Mutations in a minibinder against a bacterial helix-turn-helix regulator

The target was a bacterial helix-turn-helix transcriptional regulator, or possibly one domain of it.

Target sequence: MSVIGRFQNTENKVVWLPHEVVKATLLGDVSLIRTWREYFGLTQQALAQRAGMSQPALARLEKGETKPRTATLKKLAAAMGISVAQLTG

Starting binder sequence: PPPVDVLGALSRAATPEQLVALARRFAGEPDEDAHSNVLFKLVRRFDKRALRAAGLSEEELERLAEQVEERYPDVAEMYRAVLRKLRQ

In silico complex, binder last:
């Protein structure tokens, strides 16, 4: 069962993340972009291709070296089938 | 998936006080996912001043971590991450 999409359809604002995404982000001190990518079993190259961006640009976002623009967040969320809210936390 | 009343409580919890109350409630409950999501919101959305104003003390965080550690070691570790944030 995927719980990711179900909470986006409530009357707003329930941002619910799988436990494994929460765990990796908080305990591993890694970005949400990276934890979501790894949750779906995607390489940086595969996610970058899906999102229409370069792999080096994605790597910088995952390391926190650049702040993603809203358009970039939309592309990444769509590439993984999640909401922008789930990607920003 | 969390029960419907848990989903409602999560959707309505906007303040650190409300989220702390949910964390206390969930420490006695079996739902690991709901518990971890509350702690995630606390760590990501509020600075240490807001967390302390909500009544969240280091002593309580240690107690909650110990309370859940046997059943939910990941959640216990998340409480310790909150504790580290308060100590910064």
């Amino acid at each position: 069962m995927s719980v990711i999409g179900r909470f986006q359809n409530t009357e707003n604002k329930v941002v619910w993340l799988p436990h494994e995404v929460v765990k990796a982000t908080l305990l591993g001190d890694v970005s949400l972009i990276r934890t979501w990518r790894e949750y779906f079993g995607l390489t940086q190259q595969a996610l970058a291709q899906r999102a229409g961006m370069s792999q080096p640009a994605l790597a910088r976002l995952e390391k926190g070296e650049t702040k993603p623009r809203t358009a970039t967040l939309k592309k990444l969320a769509a590439a993984m089938g999640i909401s922008v809210a789930q990607l920003t936390g | 998936p969390p029960p419907v009343d848990v989903l409602g409580a999560l959707s309505r919890a906007a303040t650190p006080e409300q989220l702390v109350a949910l964390a206390r409630r969930f420490a006695g409950e079996p739902d690991e996912d709901a518990h971890s999501n509350v702690l995630f919101k606390l760590v990501r959305r509020f600075d240490k001043r807001a967390l302390r104003a909500a009544g969240l003390s280091e002593e309580e965080l240690e107690r909650l971590a110990e309370q859940v550690e046997e059943r939910y070691p990941d959640v216990a570790e998340m409480y310790r991450a909150v504790l580290r944030k308060l100590r910064q």

All structures and binding outcomes here were predicted by computer, and none was measured.

Mutant 1. A34Y/N37E ranked far worse than its parent, the starting design. Both positions lay on binder helix 3, where A34 had grazed the target's W16, and N37 had rested against W16 while hydrogen bonding to the backbone of target L17. The mutant could not be placed reliably on the target, so its contacts were unknown. Tyrosine may have crowded the tryptophan, but its effect could not be separated from that of the new charge at 37.

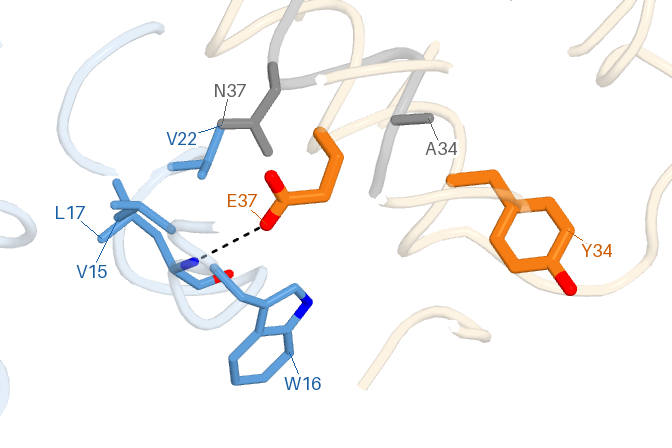
A34Y/N37E near target V15, W16, L17 and V22, with old side chains in gray, new ones in orange and target residues in blue. Throughout, dashed lines are the polar contacts of just the one model drawn; the text follows the consensus of the predictions, so the two can differ.

Mutant 2. S36A/N37Y was predicted to bind more weakly than the parent. On helix 3, S36 had hydrogen bonded to target H19 and touched V22, whereas alanine, lacking the hydroxyl, only brushed them. Y37 lay against target W16 and L17, but its backbone hydrogen bond went to V15 instead of L17. Binder D33 picked up a bond to H19, while binder F40 lost target L26 and binder M78 lost target V22. The new bonds apparently did not make up for the looser fit.

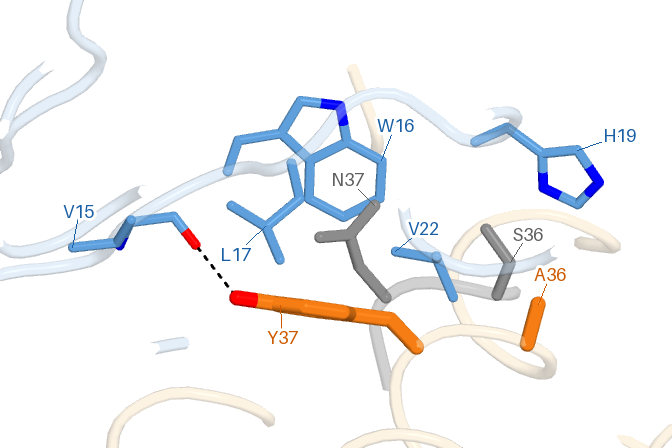
S36A/N37Y with target V15, W16, L17, H19 and V22.

Mutant 3. S36L/V43N/M78W ranked far worse, and no dependable complex emerged. In the parent, S36 had bonded to target H19, V43 on helix 3 had touched target L26, and M78 on helix 6 had lain across target V22, K23 and L27. The mutations removed a hydroxyl, put a polar amide beside a leucine and swapped a flexible chain for a rigid ring system. Any of these could have spoiled the fit.

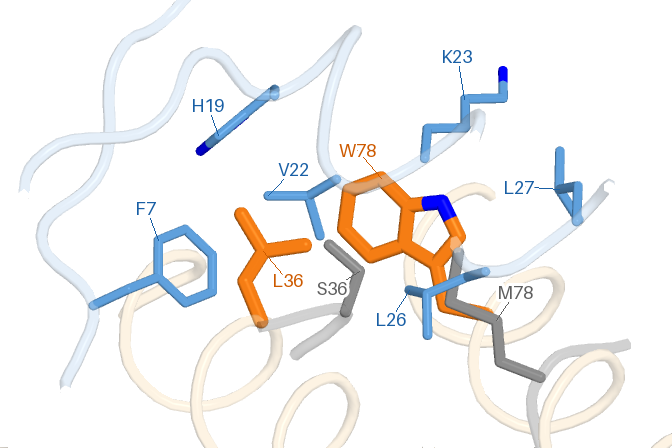
S36L and M78W with target H19, V22, K23, L26 and L27.

Mutant 4. E77I left the ranking about the same, and the parent was kept. On helix 6, glutamate and isoleucine both leaned against target L27. A hydrophobic residue might seem the natural partner for leucine, but the carbon stem of glutamate may already have supplied what this contact needed.

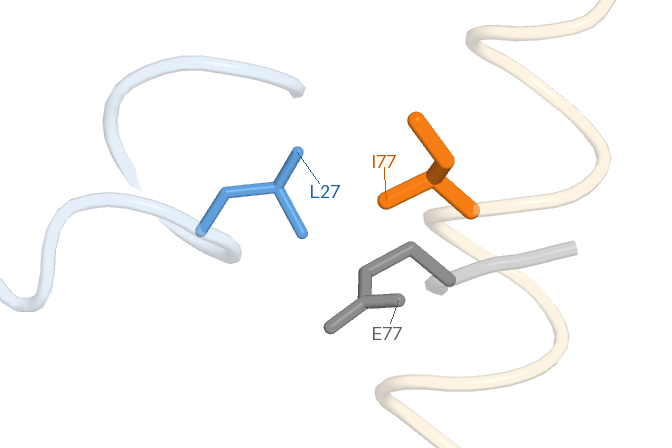
E77I beside target L27.

Mutant 5. P2L/D74Q ranked worse and gave no trustworthy binding arrangement. P2, in the binder's N-terminal loop, had made no persistent contact. D74, on helix 6, had formed a hydrogen bond with target H19 and a salt bridge with target K23, although it also sat near the negative E20. Glutamine can hydrogen bond but cannot form a salt bridge, which made the lost charge the likelier cause, though P2L was not excluded.

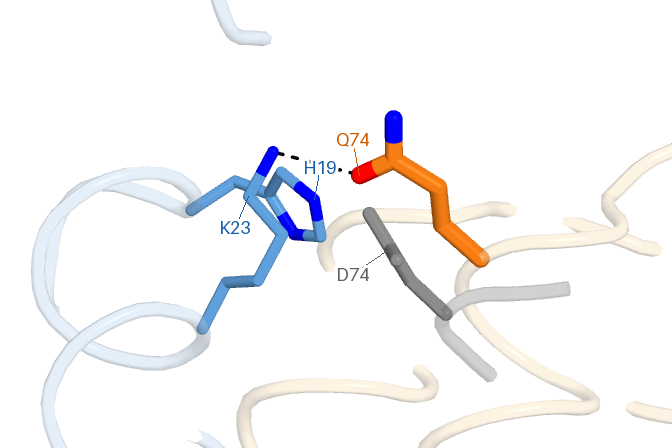
D74Q with target H19 and K23.

Mutant 6. F40P weakened predicted binding, and the position of the binder became uncertain. From the middle of helix 3, F40 had reached into a largely hydrophobic patch formed by target L17, V22, T25, L26 and L32. Proline has no large ring to fill that space and no backbone NH to continue the helix. It probably damaged both the contact and the structure that presented it.

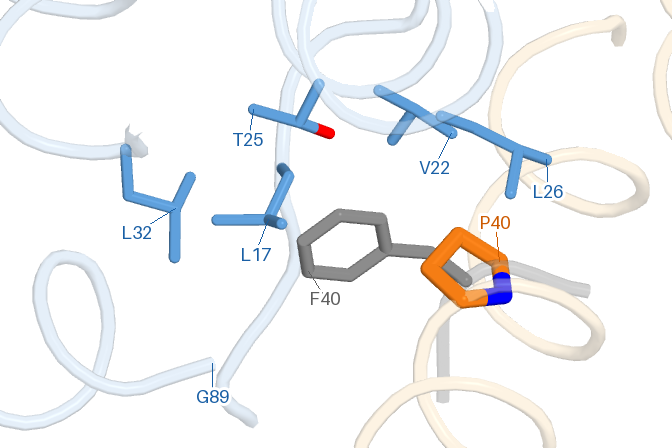
F40P among target L17, V22, T25, L26 and L32.

Mutant 7. D33Q/K41R/R44H was predicted to bind more tightly and became the new parent. Each of these helix 3 residues kept its old contact and added to it. Q33 stayed against target W16 and gained a hydrogen bond to the L17 backbone. R41 retained the bond to the target's V15 backbone and also touched L17, while H44 retained the bond to the T88 backbone and also touched G89. Binder S11 lost contact with target V14. The gain plausibly came from a closer fit along exposed target backbone, but no single mutation could be credited.

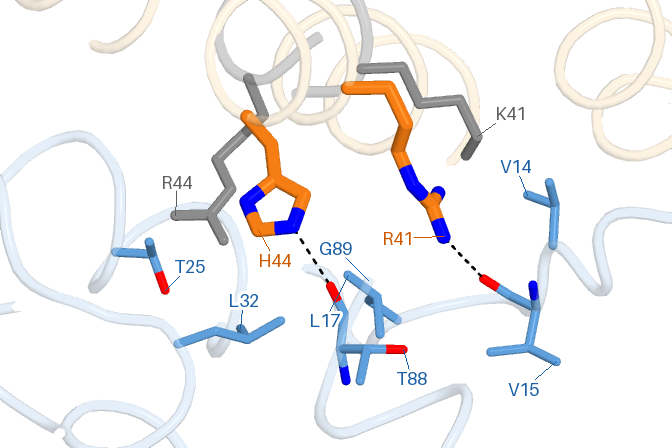
K41R and R44H with target V15, L17, T88 and G89.

Mutant 8. S36E/F40E/A81E ranked far worse than the new parent, with no reliable model of the complex. S36 had met target H19 and V22, F40 had filled the hydrophobic patch, and A81 on helix 6 had touched target L27. All became negatively charged beside mostly nonpolar surface. Burying a carboxylate without a partner costs it favorable contacts with water, a likely reason for the drop.

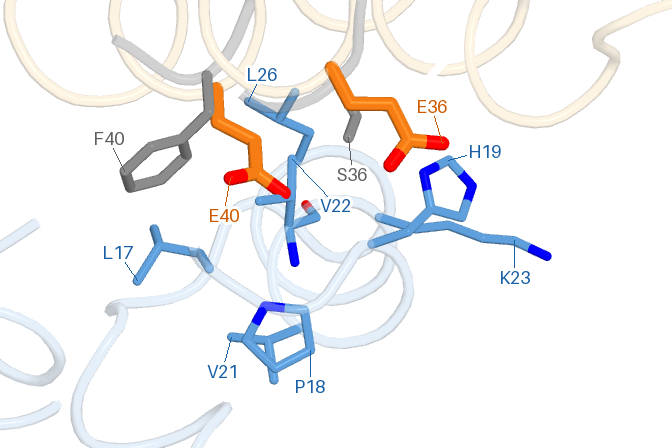
S36E and F40E, overlaid on the parent's pose, with target L17, H19, V22 and L26.

Mutant 9. V6I/R41K ranked worse. On helix 1, V6 had touched target W16, but isoleucine made no lasting contact. K41 kept the hydrogen bond to the target's V15 backbone and lost arginine's contact with L17. Binder L10 and F40 also came away from target V14 and L26, respectively, and a salt bridge from binder K85 to target D29 disappeared. Even conservative exchanges thus seemed able to loosen distant parts of the interface.

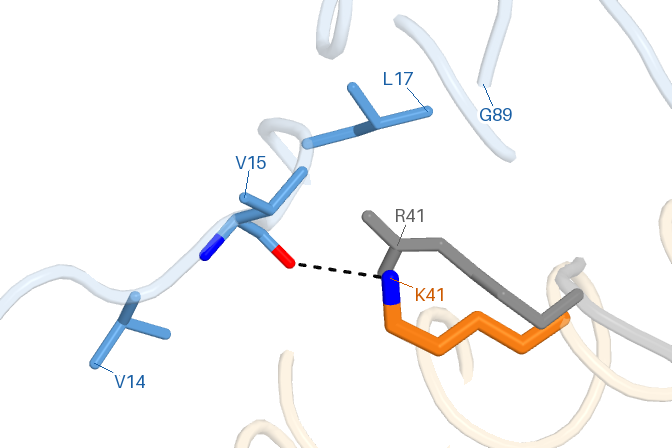
R41K with target V14, V15, L17 and G89.

Mutant 10. A34F/N37Q/F40R was predicted to bind much more weakly. F34 lost alanine's faint contact with target W16, whereas Q37 preserved the W16 contact and the L17 backbone bond. R40 still touched target L17 and V22, but left T25, L26 and L32 and bonded to the G89 backbone. The binder shifted, with Q33 and D74 gaining bonds to target H19, while V6, L10 and R41 lost their hold on target W16, V14 and V15, respectively. New polar contacts apparently could not replace the hydrophobic packing, although F40R was not tested alone.

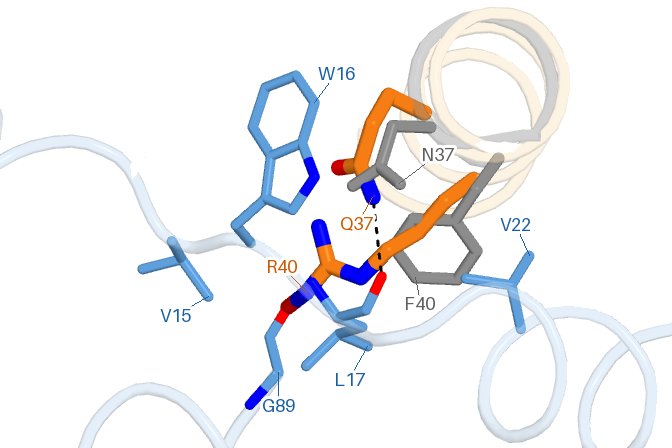
N37Q and F40R with target V15, W16, L17, V22 and G89, the parent overlaid on the mutant's pose.

Mutant 11. D74L alone ranked far worse. Aspartate had lain against target K23 and formed a salt bridge with it, whereas leucine merely skimmed H19. Binder A81 gained contact with target L26, but binder Q33 lost its bond to the target's L17 backbone. Removing the charge also ended any repulsion from target E20, so the result suggested that attraction to K23 mattered considerably more.

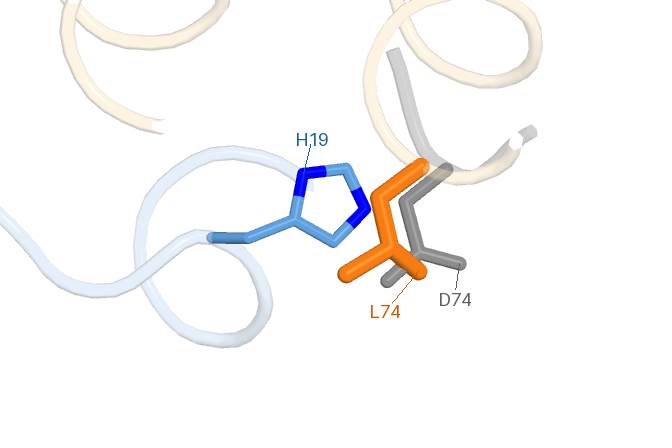
D74L beside target H19, the parent overlaid on the mutant's pose.

Mutant 12. L7I/A14D/R41K ranked about level with the parent, which stayed. On helix 1, L7 had touched target V14, V15 and W16, and isoleucine kept V14 and W16. Binder position 14, in a loop, stayed clear of the target. K41 lost arginine's contacts with target V15 and L17, binder L10 moved from target V14 to W16, and binder K85 lost its salt bridge to target D29. Either these losses mattered little or another change offset them, so R41 could not be called essential.

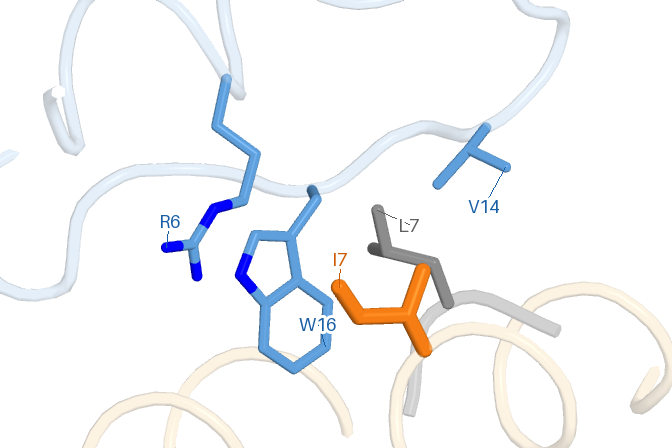
L7I with target R6, V14 and W16, the parent overlaid on the mutant's pose.

Mutant 13. L7I/K48A ranked better and was carried forward as the parent. I7 retained only target V14 from the leucine's contacts, and position 48, on helix 4, did not engage the target before or after. Elsewhere, binder L10 gained contact with target W16, binder E32 bonded to target H19, and binder R45 bonded to the target's G89 backbone. Binder D74 no longer sat close to target E20, though binder S36 and R41 lost packing with target H19 and L17, respectively. The benefit seemed indirect and could not be assigned to either mutation.

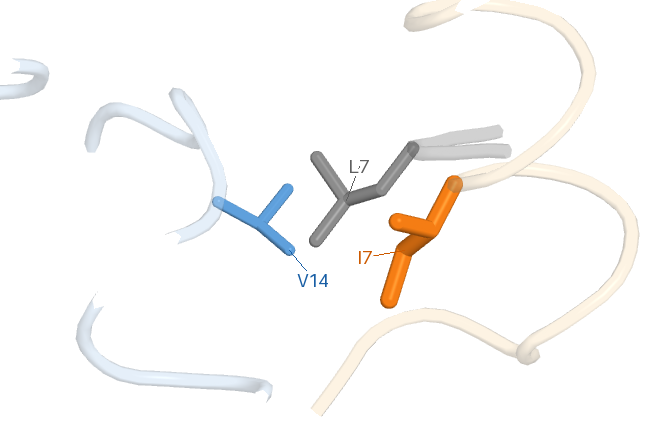
L7I beside target V14, the parent overlaid on the mutant's pose.

Mutant 14. With A34P/V43D, predicted binding was weaker. P34 grazed target W16 as alanine had, and D43 still met target L26. However, proline could have strained helix 3, and aspartate put a charge against a leucine. Binder E32 lost its bond to target H19, and binder S36 and N37 lost packing with target V22 and L17, despite new contacts elsewhere. Keeping a contact evidently did not guarantee suitable chemistry.

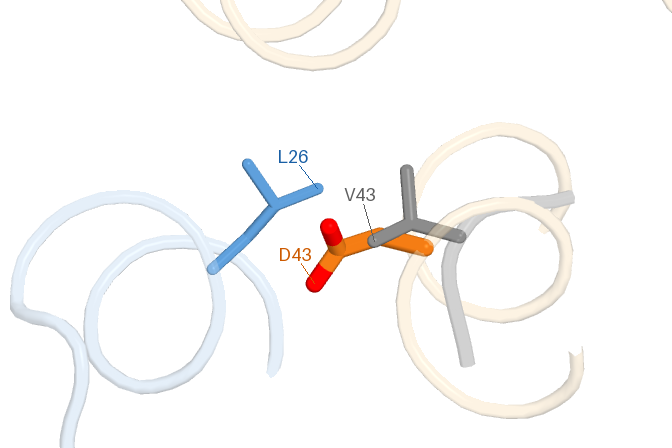
V43D beside target L26.

Mutant 15. P2Q/E32P/N37E ranked worse. In this parent, P2 touched target W16 and E32, on helix 3, bonded to target H19. Neither replacement engaged the target. E37 kept the W16 contact and the L17 backbone bond, showing that glutamate could be accommodated here, but it no longer packed against L17. Binder L10, S36 and F40 lost target W16, V22 and L26, respectively. Fresh contacts with target V15 and L26 from other binder residues apparently did not compensate.

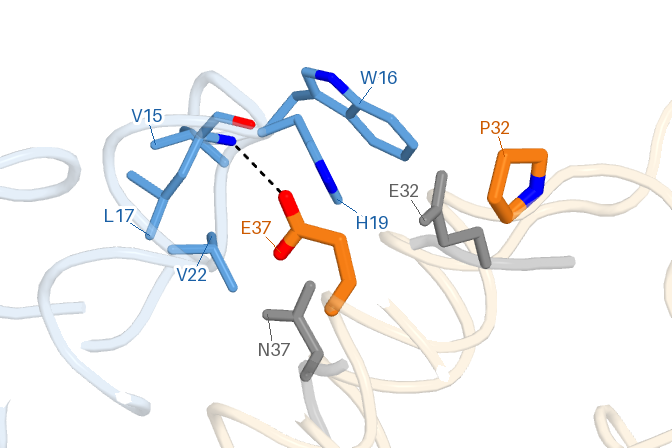
E32P and N37E with target V15, W16, L17, H19 and V22.

Mutant 16. A34N was predicted to bind more weakly, even though asparagine made fuller contact with target W16 than alanine had. Binder M78 and A81 gained target L26, while binder S36 lost target V22. The contacts gave no clear explanation. Asparagine favors helices less than alanine does, and its extra bulk may have nudged helix 3 out of position.

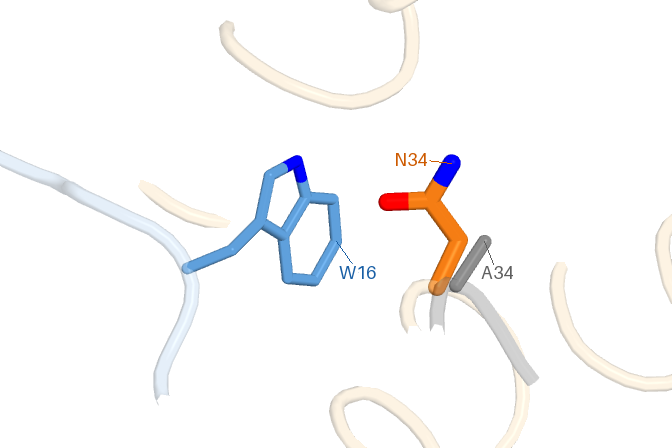
A34N beside target W16.

Mutant 17. G8E ranked better and replaced the parent. Neither glycine nor glutamate at this helix 1 position made sustained contact with the target, so the contacts did not account for the gain. Glycine is flexible and a poor helix former. Glutamate may have steadied the helix that presented binder V6, I7 and L10 to target V14 and W16.

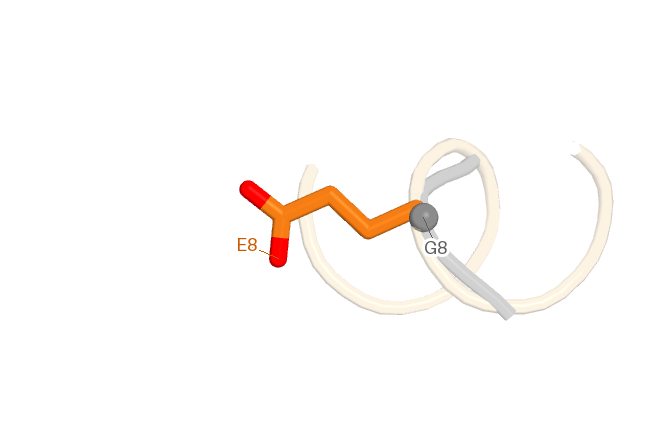
G8E, with no target residue near enough to be drawn.

Mutant 18. A34W/D74N ranked far worse. W34 touched target W16, as A34 did in this parent. N74, nearly the shape of aspartate but neutral, lost the hydrogen bond to target H19 and the salt bridge to K23, and only brushed those residues. Binder V6 and S36 lost target W16 and V22, and binder Q33 lost its bond to the target's L17 backbone. The result agreed with D74L in pointing to the charge, although the bulky tryptophan may have contributed.

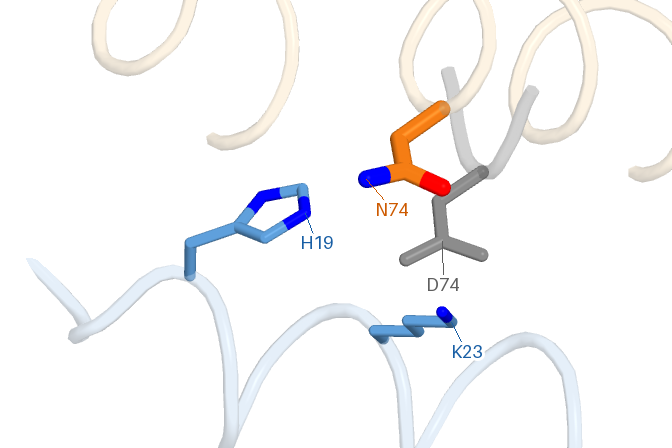
D74N with target H19 and K23.

Mutant 19. V4A/R25E/A27V lowered the ranking, and the parent was retained. Position 4 on helix 1 and positions 25 and 27 on helix 2 had no consistent target contact before or after, so the interface offered no explanation. Altered packing or charge within the binder was a possible cause.

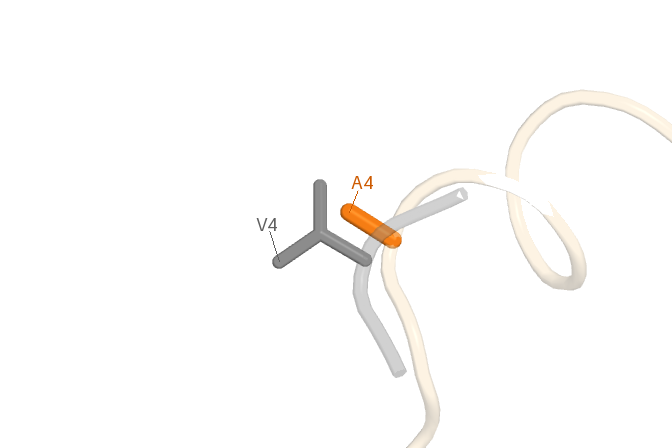
V4A, with no target residue near enough to be drawn.

The best design overall was mutant 17, which carried L7I/G8E/D33Q/K41R/R44H/K48A. It ranked far better than the starting design, and its interface was predicted with confidence.

Final binder sequence: PPPVDVIEALSRAATPEQLVALARRFAGEPDEQAHSNVLFRLVHRFDARALRAAGLSEEELERLAEQVEERYPDVAEMYRAVLRKLRQ

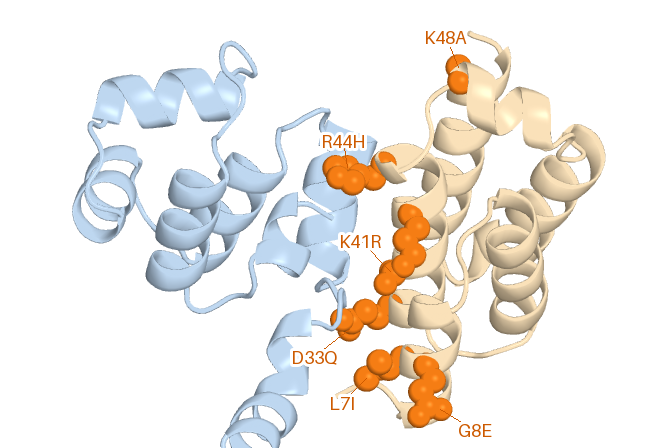
The final complex, with the target in pale blue, the binder in pale orange and the side chains that differ from the start as orange spheres.

For this target, the predictions favored an interface carried by binder helices 3 and 6. At its center was a large hydrophobic side chain, F40, against target L17, V22, T25, L26 and L32, flanked by nonpolar V43 and M78 on target L26 and L27. A negative charge at binder 74, paired with target K23, had the clearest support from a single mutation. Position 77 accepted either glutamate or isoleucine.

Around that center, the higher-ranking designs offered hydrogen bonding side chains, though these were only ever changed in combination. Binder E32 and S36 met target H19, Q33 and N37 met the L17 backbone, R41 met the V15 backbone, and H44 and R45 met the backbone at T88 and G89. Target V14 and W16 were covered by nonpolar binder P2, V6, I7 and L10 and by a small alanine at 34. Away from the target, glutamate was favored over glycine at binder 8.

The predictions argued against a neutral residue at 74, proline in helix 3, and anything larger than alanine at 34. Mutants with charged or polar residues at 40 or 43 also ranked worse, though always with other mutations present.